User: The target is a phage tail assembly chaperone from Paracoccaceae: MFNVVTIPKFTRTVKVQVPDGDSHVEQSFKANFQVLSDDKSEGLNWSDIDGIKAFLREAMISADELVDEKNEPVAFSDEIREGLLSLPYVRVALLKTYTLAQVQESVGN
The starting binder is this nanobody: EVQLVESGGGVVQPGGSLRLSCVASRIIFSLKTMAWYRQTPGNQRDWLATITSDGTTLYADSVKGRFTVSRDNAKNTVYLQMNSLRPEDTALYYCRDLLINYWGQGTLVTVSS

Modelled complex:
Amino acid sequence: MFNVVTIPKFTRTVKVQVPDGDSHVEQSFKANFQVLSDDKSEGLNWSDIDGIKAFLREAMISADELVDEKNEPVAFSDEIREGLLSLPYVRVALLKTYTLAQVQESVGN
Amino acid sequence: EVQLVESGGGVVQPGGSLRLSCVASRIIFSLKTMAWYRQTPGNQRDWLATITSDGTTLYADSVKGRFTVSRDNAKNTVYLQMNSLRPEDTALYYCRDLLINYWGQGTLVTVSS
Repeated sequence: MFNVVTIPKFTRTVKVQVPDGDSHVEQSFKANFQVLSDDKSEGLNWSDIDGIKAFLREAMISADELVDEKNEPVAFSDEIREGLLSLPYVRVALLKTYTLAQVQESVGN
Repeated sequence: EVQLVESGGGVVQPGGSLRLSCVASRIIFSLKTMAWYRQTPGNQRDWLATITSDGTTLYADSVKGRFTVSRDNAKNTVYLQMNSLRPEDTALYYCRDLLINYWGQGTLVTVSS
């Protein structure tokens, strides 16, 4: 039995390679995603960063386990969303995490 | 609009090898997870292999150890190296950006003696 009305939601740990000196350190947060249908993605400009950001803005409804520079918790807000999406290394991590979740849900095709 | 162009297919004998290519345009290829599929007439497309933006690979059991997926981000290209080919590998082969509902024309691989 399949629910044709409910938009599926899922949570994943997003592992981010953050530049640090001459190398990288891994940081992570929990992203709460919703599944976007094909019609939501068909009009996007996939060659443009603004198109990628628009996709991720709609796909990631919220995030948890965020901290500031003093390791104190930061609540998710529209300002925090835009800050995360403005960082190239965060966009890479979000897009990878979302995409792999879709493959795992459709591995039996 | 997105375009994915597969090439490298052909006719080969059992046990032979082929290398398929897929050139992507109008996507930021370096950010994308790409996959290969194949299809025989009257059947749905079967997943074969996936490669993430950072190069992590996954394979279907039917091709593991025989097929290798790789990518060259400078050329916007994903590859499928196919070794030890069998008649059941005869199919139309497609690449895909896993977030985009787009299918190219594919490239035909025929394995026959």

Expert: All structures and binding effects discussed here are computed predictions, not laboratory measurements.

User: Numbering each chain sequentially, binder Ser53 in CDR2 grazes target Val92 and Lys96. Does S53E weaken or strengthen the grip?

Expert: Neither, the predicted grip is essentially unchanged. Glu53 rests against target Val92, but binder Leu31 and Asp54 lose packing, so the changes may cancel. The starting design remains the current lead.

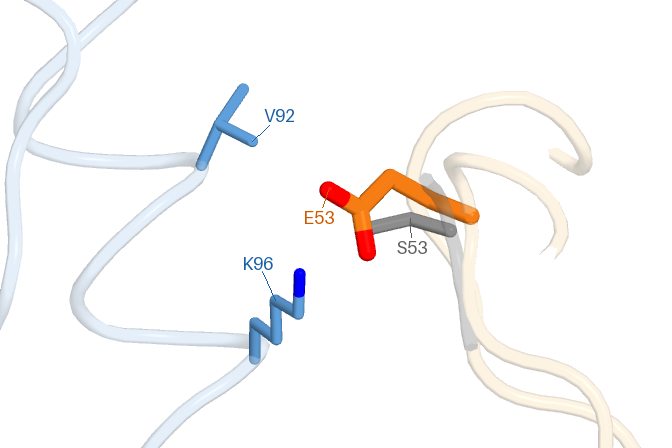
S53E beside target Val92 and Lys96, with the old side chain gray, the new one orange and target residues blue. Dashes in these pictures mark polar contacts in a single prediction; a bond that most other predictions lack is treated as absent in the text.

User: Binder Asp54 forms a salt bridge with target Lys96, and binder Leu98 touches target Thr99 and Val103. Is D54F with L98I bad news?

Expert: Yes, predicted binding suffers badly. No reliable pose emerges. Losing the salt bridge is a plausible cause, but this candidate cannot separate the swaps.

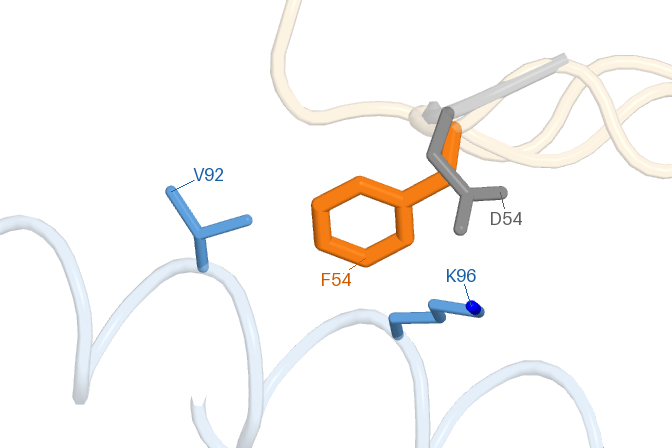
D54F laid onto the earlier pose, near target Val92 and Lys96.

User: Binder Leu99 in CDR3 nestles among target Trp46, Phe55, Leu95, Tyr98 and Thr99. Up, down or flat for L99W?

Expert: Far down, in the prediction. The binder has no dependable placement, perhaps because tryptophan is too bulky for this largely hydrophobic pocket.

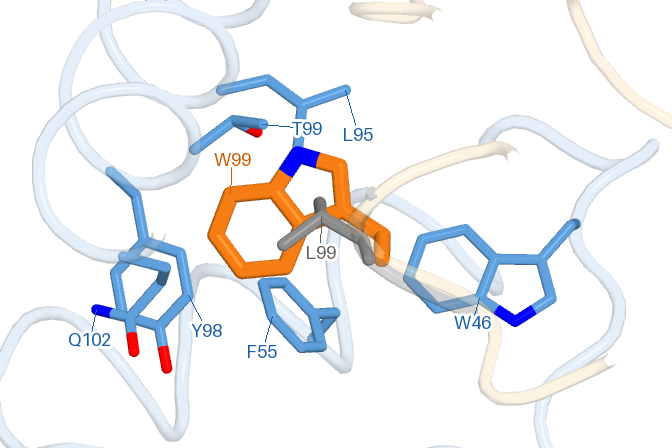
L99W overlaid on the earlier pose, among target Trp46, Phe55, Leu95 and Tyr98.

User: Binder Ile28 in CDR1 shares a backbone hydrogen bond with target Trp46 and touches Ser47, Asp48 and Ile49. Would I28L hold more firmly?

Expert: No, less firmly, as modelled. The pose is uncertain, so contacts cannot explain the loss. This target loop may prefer isoleucine's shape.

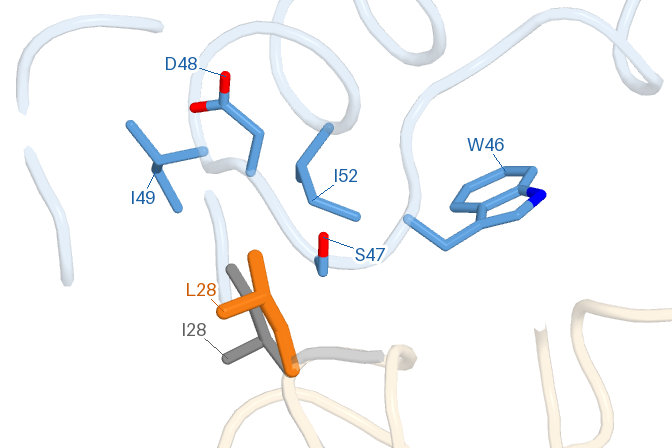
I28L beside target Trp46, Ser47, Asp48 and Ile49.

User: Binder Thr33 in CDR1 lies against target Thr99. Does T33H strengthen or weaken the grip?

Expert: It greatly weakens the predicted grip, leaving no trustworthy pose. A histidine ring may not fit where the small threonine sits.

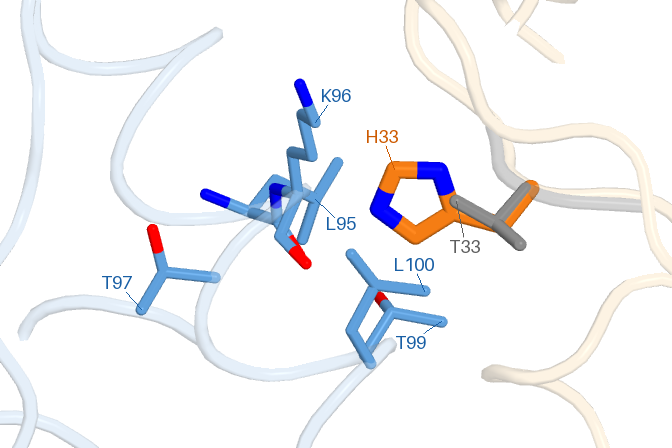
T33H placed on the earlier pose, near target Leu95, Lys96 and Thr99.

User: Back at binder Leu99, in the pocket around target Phe55 and Tyr98, is L99K bad news?

Expert: Yes, computed binding falls sharply, and the pose is unresolved. Burying a charge among hydrophobic side chains is probably costly.

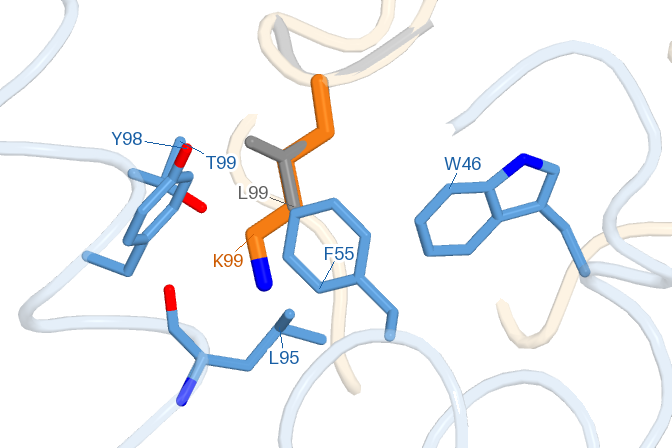
L99K laid onto the earlier pose, among target Trp46, Phe55, Leu95 and Tyr98.

User: Binder Leu31 in CDR1 touches target Val92. Up, down or flat for L31M?

Expert: Up, by prediction, making this candidate the current lead. Met31 keeps target Val92 and adds Ile52, Arg91 and Leu95. Its longer, flexible side chain seems to reach further across these helices.

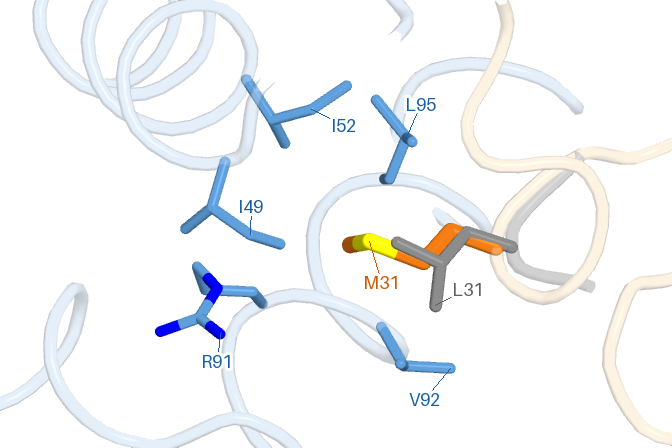
L31M with target Ile52, Arg91, Val92 and Leu95.

User: Binder Tyr59 in CDR2 has no lasting target contact. Would Y59F hold more firmly?

Expert: No, the modelled hold is about the same, and the swap is dropped. Phe59 only brushes target Asn109, so the missing hydroxyl probably matters little.

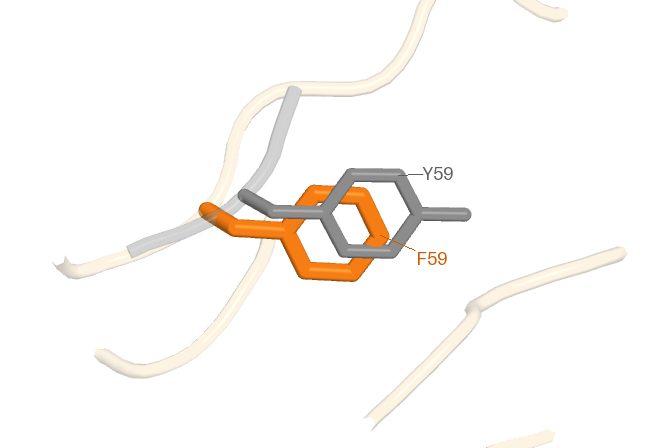
Y59F, with no target residue near enough to draw.

User: Binder Met31 touches target Ile52, Arg91, Val92 and Leu95. Does M31I weaken or strengthen the grip?

Expert: It weakens the predicted grip. Ile31 misses target Arg91, and binder Asp54 loses its packing against target Lys96. A shorter, branched side chain apparently lacks methionine's reach.

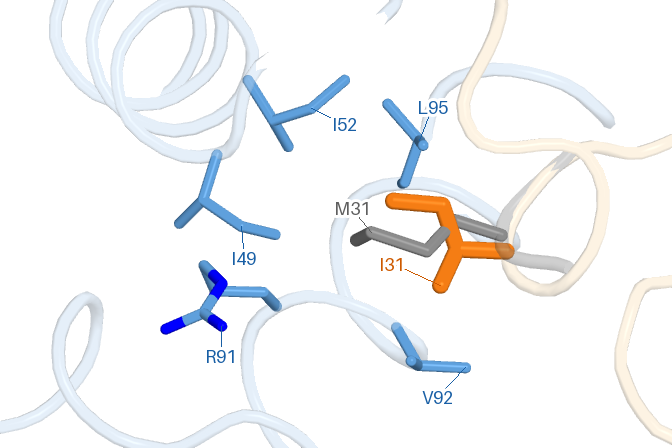
M31I with target Ile52, Arg91, Val92 and Leu95.

User: Binder Thr52 in CDR2 sits against target Lys96 and Leu100. Is T52F bad news?

Expert: Yes, expected binding suffers heavily. There is no convincing pose, possibly because the ring crowds the target helix.

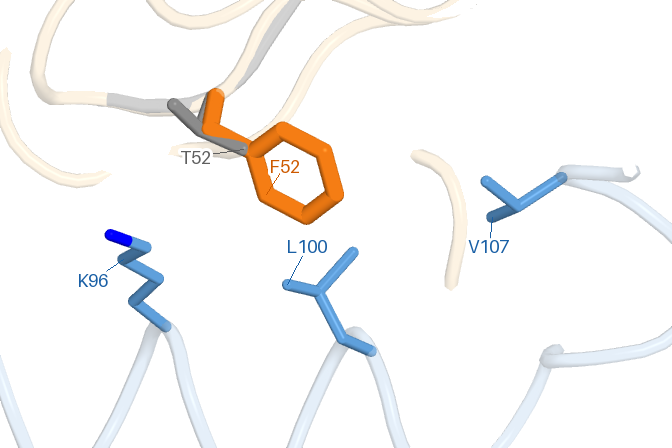
T52F overlaid on the earlier pose, near target Lys96, Leu100 and Val107.

User: Binder Ile100 in CDR3 leans on target Trp46. Up, down or flat for I100P?

Expert: Up, as computed, so Pro100 joins Met31 in the current lead. It keeps target Trp46 and adds Ser41 and Glu42. Binder Leu99 trades target Leu95 for Ser41, while binder Lys32 and Thr33 lose target Leu95 and Thr99, respectively. With contacts so mixed, the gain may come from proline stiffening the loop.

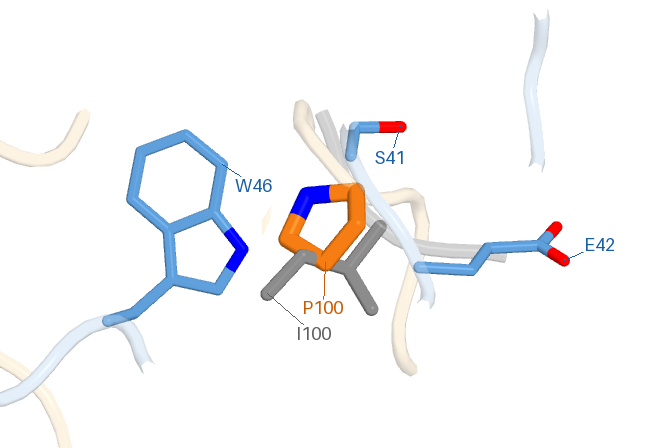
I100P beside target Ser41, Glu42 and Trp46.

User: Binder Ile28 now touches target Ser47, Ile49 and Ile52, still hydrogen bonding to Trp46. Would I28L hold more firmly in this setting?

Expert: No, less firmly, the prediction says. Leu28 keeps all those contacts, though binder Pro100 loses target Glu42. That explains little, but isoleucine's branching near the backbone may suit CDR1 better.

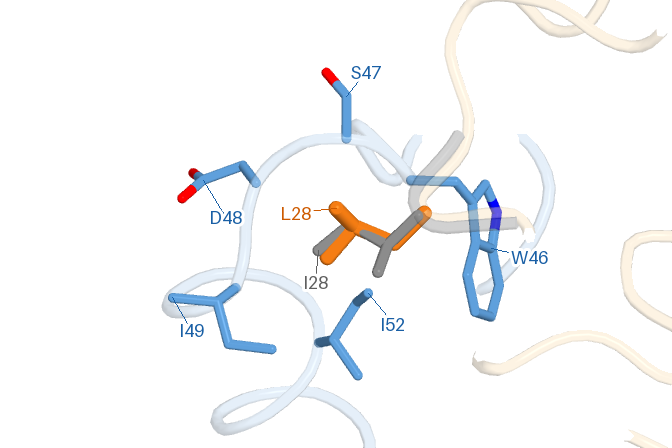
I28L beside target Trp46, Ser47, Ile49 and Ile52.

User: Binder Lys32 in CDR1 rests on target Trp46. Does K32F strengthen or weaken the grip?

Expert: Neither, the predicted grip barely moves, and the current lead stands. Phe32 touches target Trp46, Ile52 and Leu95. In the binder's framework, Val2 meets target Trp46, while Tyr37 touches target Glu105 and Trp47 hydrogen bonds to its backbone. CDR3 lets go of target Ser41 and Glu42, perhaps offsetting those gains.

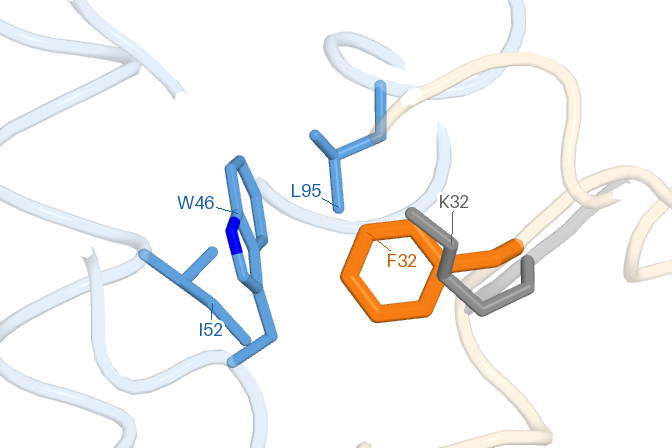
K32F with target Trp46, Ile52 and Leu95.

User: Binder Lys32 still touches target Trp46, and binder Thr50 in CDR2 skims target Val107. Is K32F with T50Y bad news?

Expert: No, good news: predicted binding rises, and both swaps enter the current lead. Phe32 again meets target Trp46, Ile52 and Leu95, while Tyr50 reaches target Leu100 and Val103. Binder Val2 and Thr33 regain target Trp46 and Thr99, respectively, and CDR3 loses target Ser41 and Glu42. Since K32F alone is neutral, tyrosine's added packing likely makes the difference, though it may need Phe32.

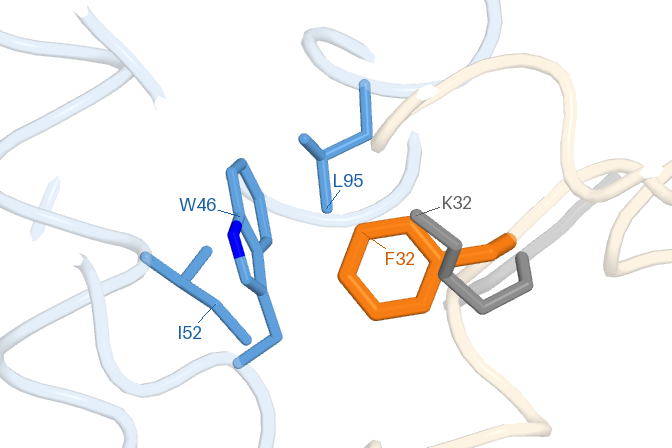
K32F in the paired candidate, with target Trp46, Ile52 and Leu95.

User: Binder Met31 spans target Ile52, Arg91, Val92 and Leu95, while binder Leu58 in CDR2 makes no consistent contact. Up, down or flat for M31L with L58I?

Expert: Down, as modelled. Leu31 keeps only target Val92 and Leu95. Ile58 gains target Val107, but binder Tyr50 loses target Leu100. Lost reach at position 31 fits the earlier candidates, although L58I may contribute.

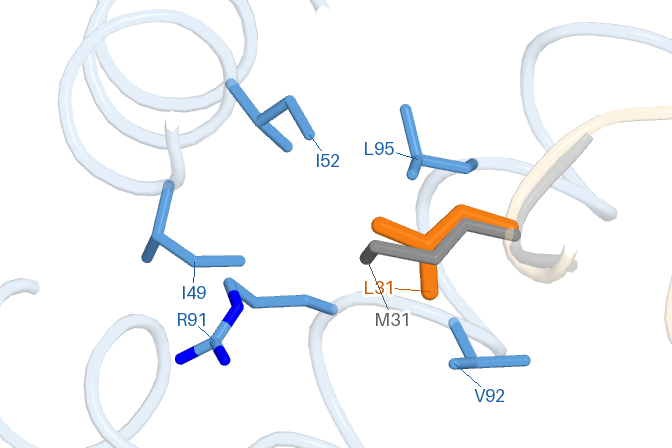
M31L with target Ile52, Arg91, Val92 and Leu95.

User: Binder Met31 covers that same patch, and binder Phe32 touches target Trp46, Ile52 and Leu95. Would M31L with F32S hold more firmly?

Expert: No, far less firmly, by prediction. Leu31 again keeps only target Val92 and Leu95, and Ser32 finds no stable partner. Target Trp46 loses binder Val2 and Ile27 but gains Leu99, and binder Tyr102 meets target Glu42. Shortening both neighbours probably leaves the hydrophobic patch poorly covered, though neither swap is isolated here.

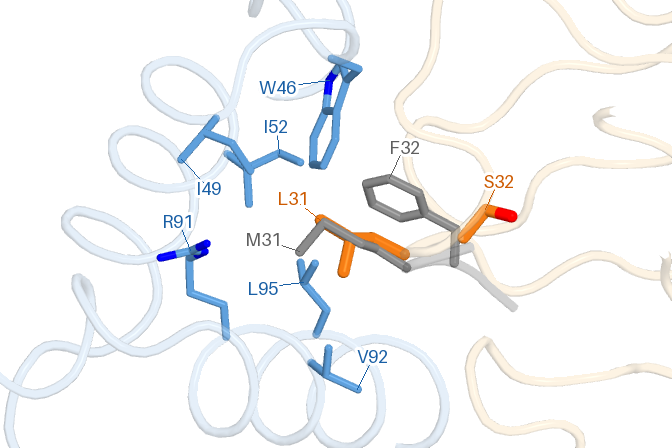
M31L and F32S with target Trp46, Ile52, Arg91, Val92 and Leu95.

User: Which candidate is best overall?

Expert: The one carrying L31M, K32F, T50Y and I100P. It is predicted to bind far better than the start, with a confidently modelled interface.

Its sequence is: EVQLVESGGGVVQPGGSLRLSCVASRIIFSMFTMAWYRQTPGNQRDWLAYITSDGTTLYADSVKGRFTVSRDNAKNTVYLQMNSLRPEDTALYYCRDLLPNYWGQGTLVTVSS

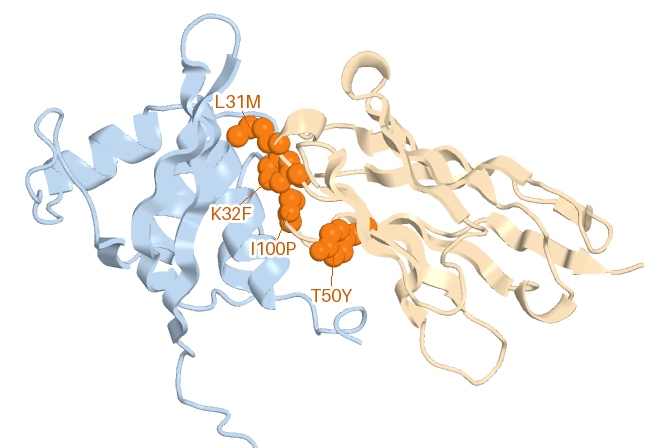
The whole final complex, with the target pale blue, the binder pale orange and side chains that differ from the start as orange spheres.

User: What does this target want from a binder?

Expert: The predictions favor closely fitted hydrophobic packing around target Trp46 and the nearby helices. In CDR1, that means isoleucine at 28, with its backbone bond to target Trp46, and flexible methionine at 31, reaching target Ile52 and Arg91. Aromatic rings at binder 32 and 50 are favored together, the latter covering target Leu100 and Val103.

In CDR3, the predictions favor leucine at 99, against target Phe55 and Tyr98, and proline at 100. They also support keeping small threonines at binder 33 and 52, along with binder Leu98 and the salt bridge from Asp54 to target Lys96, though those last two are only changed together.

They disfavor rings at binder 33 or 52, extra bulk or a positive charge at 99, leucine at 28, and shorter, branched side chains at 31, especially alongside serine at 32.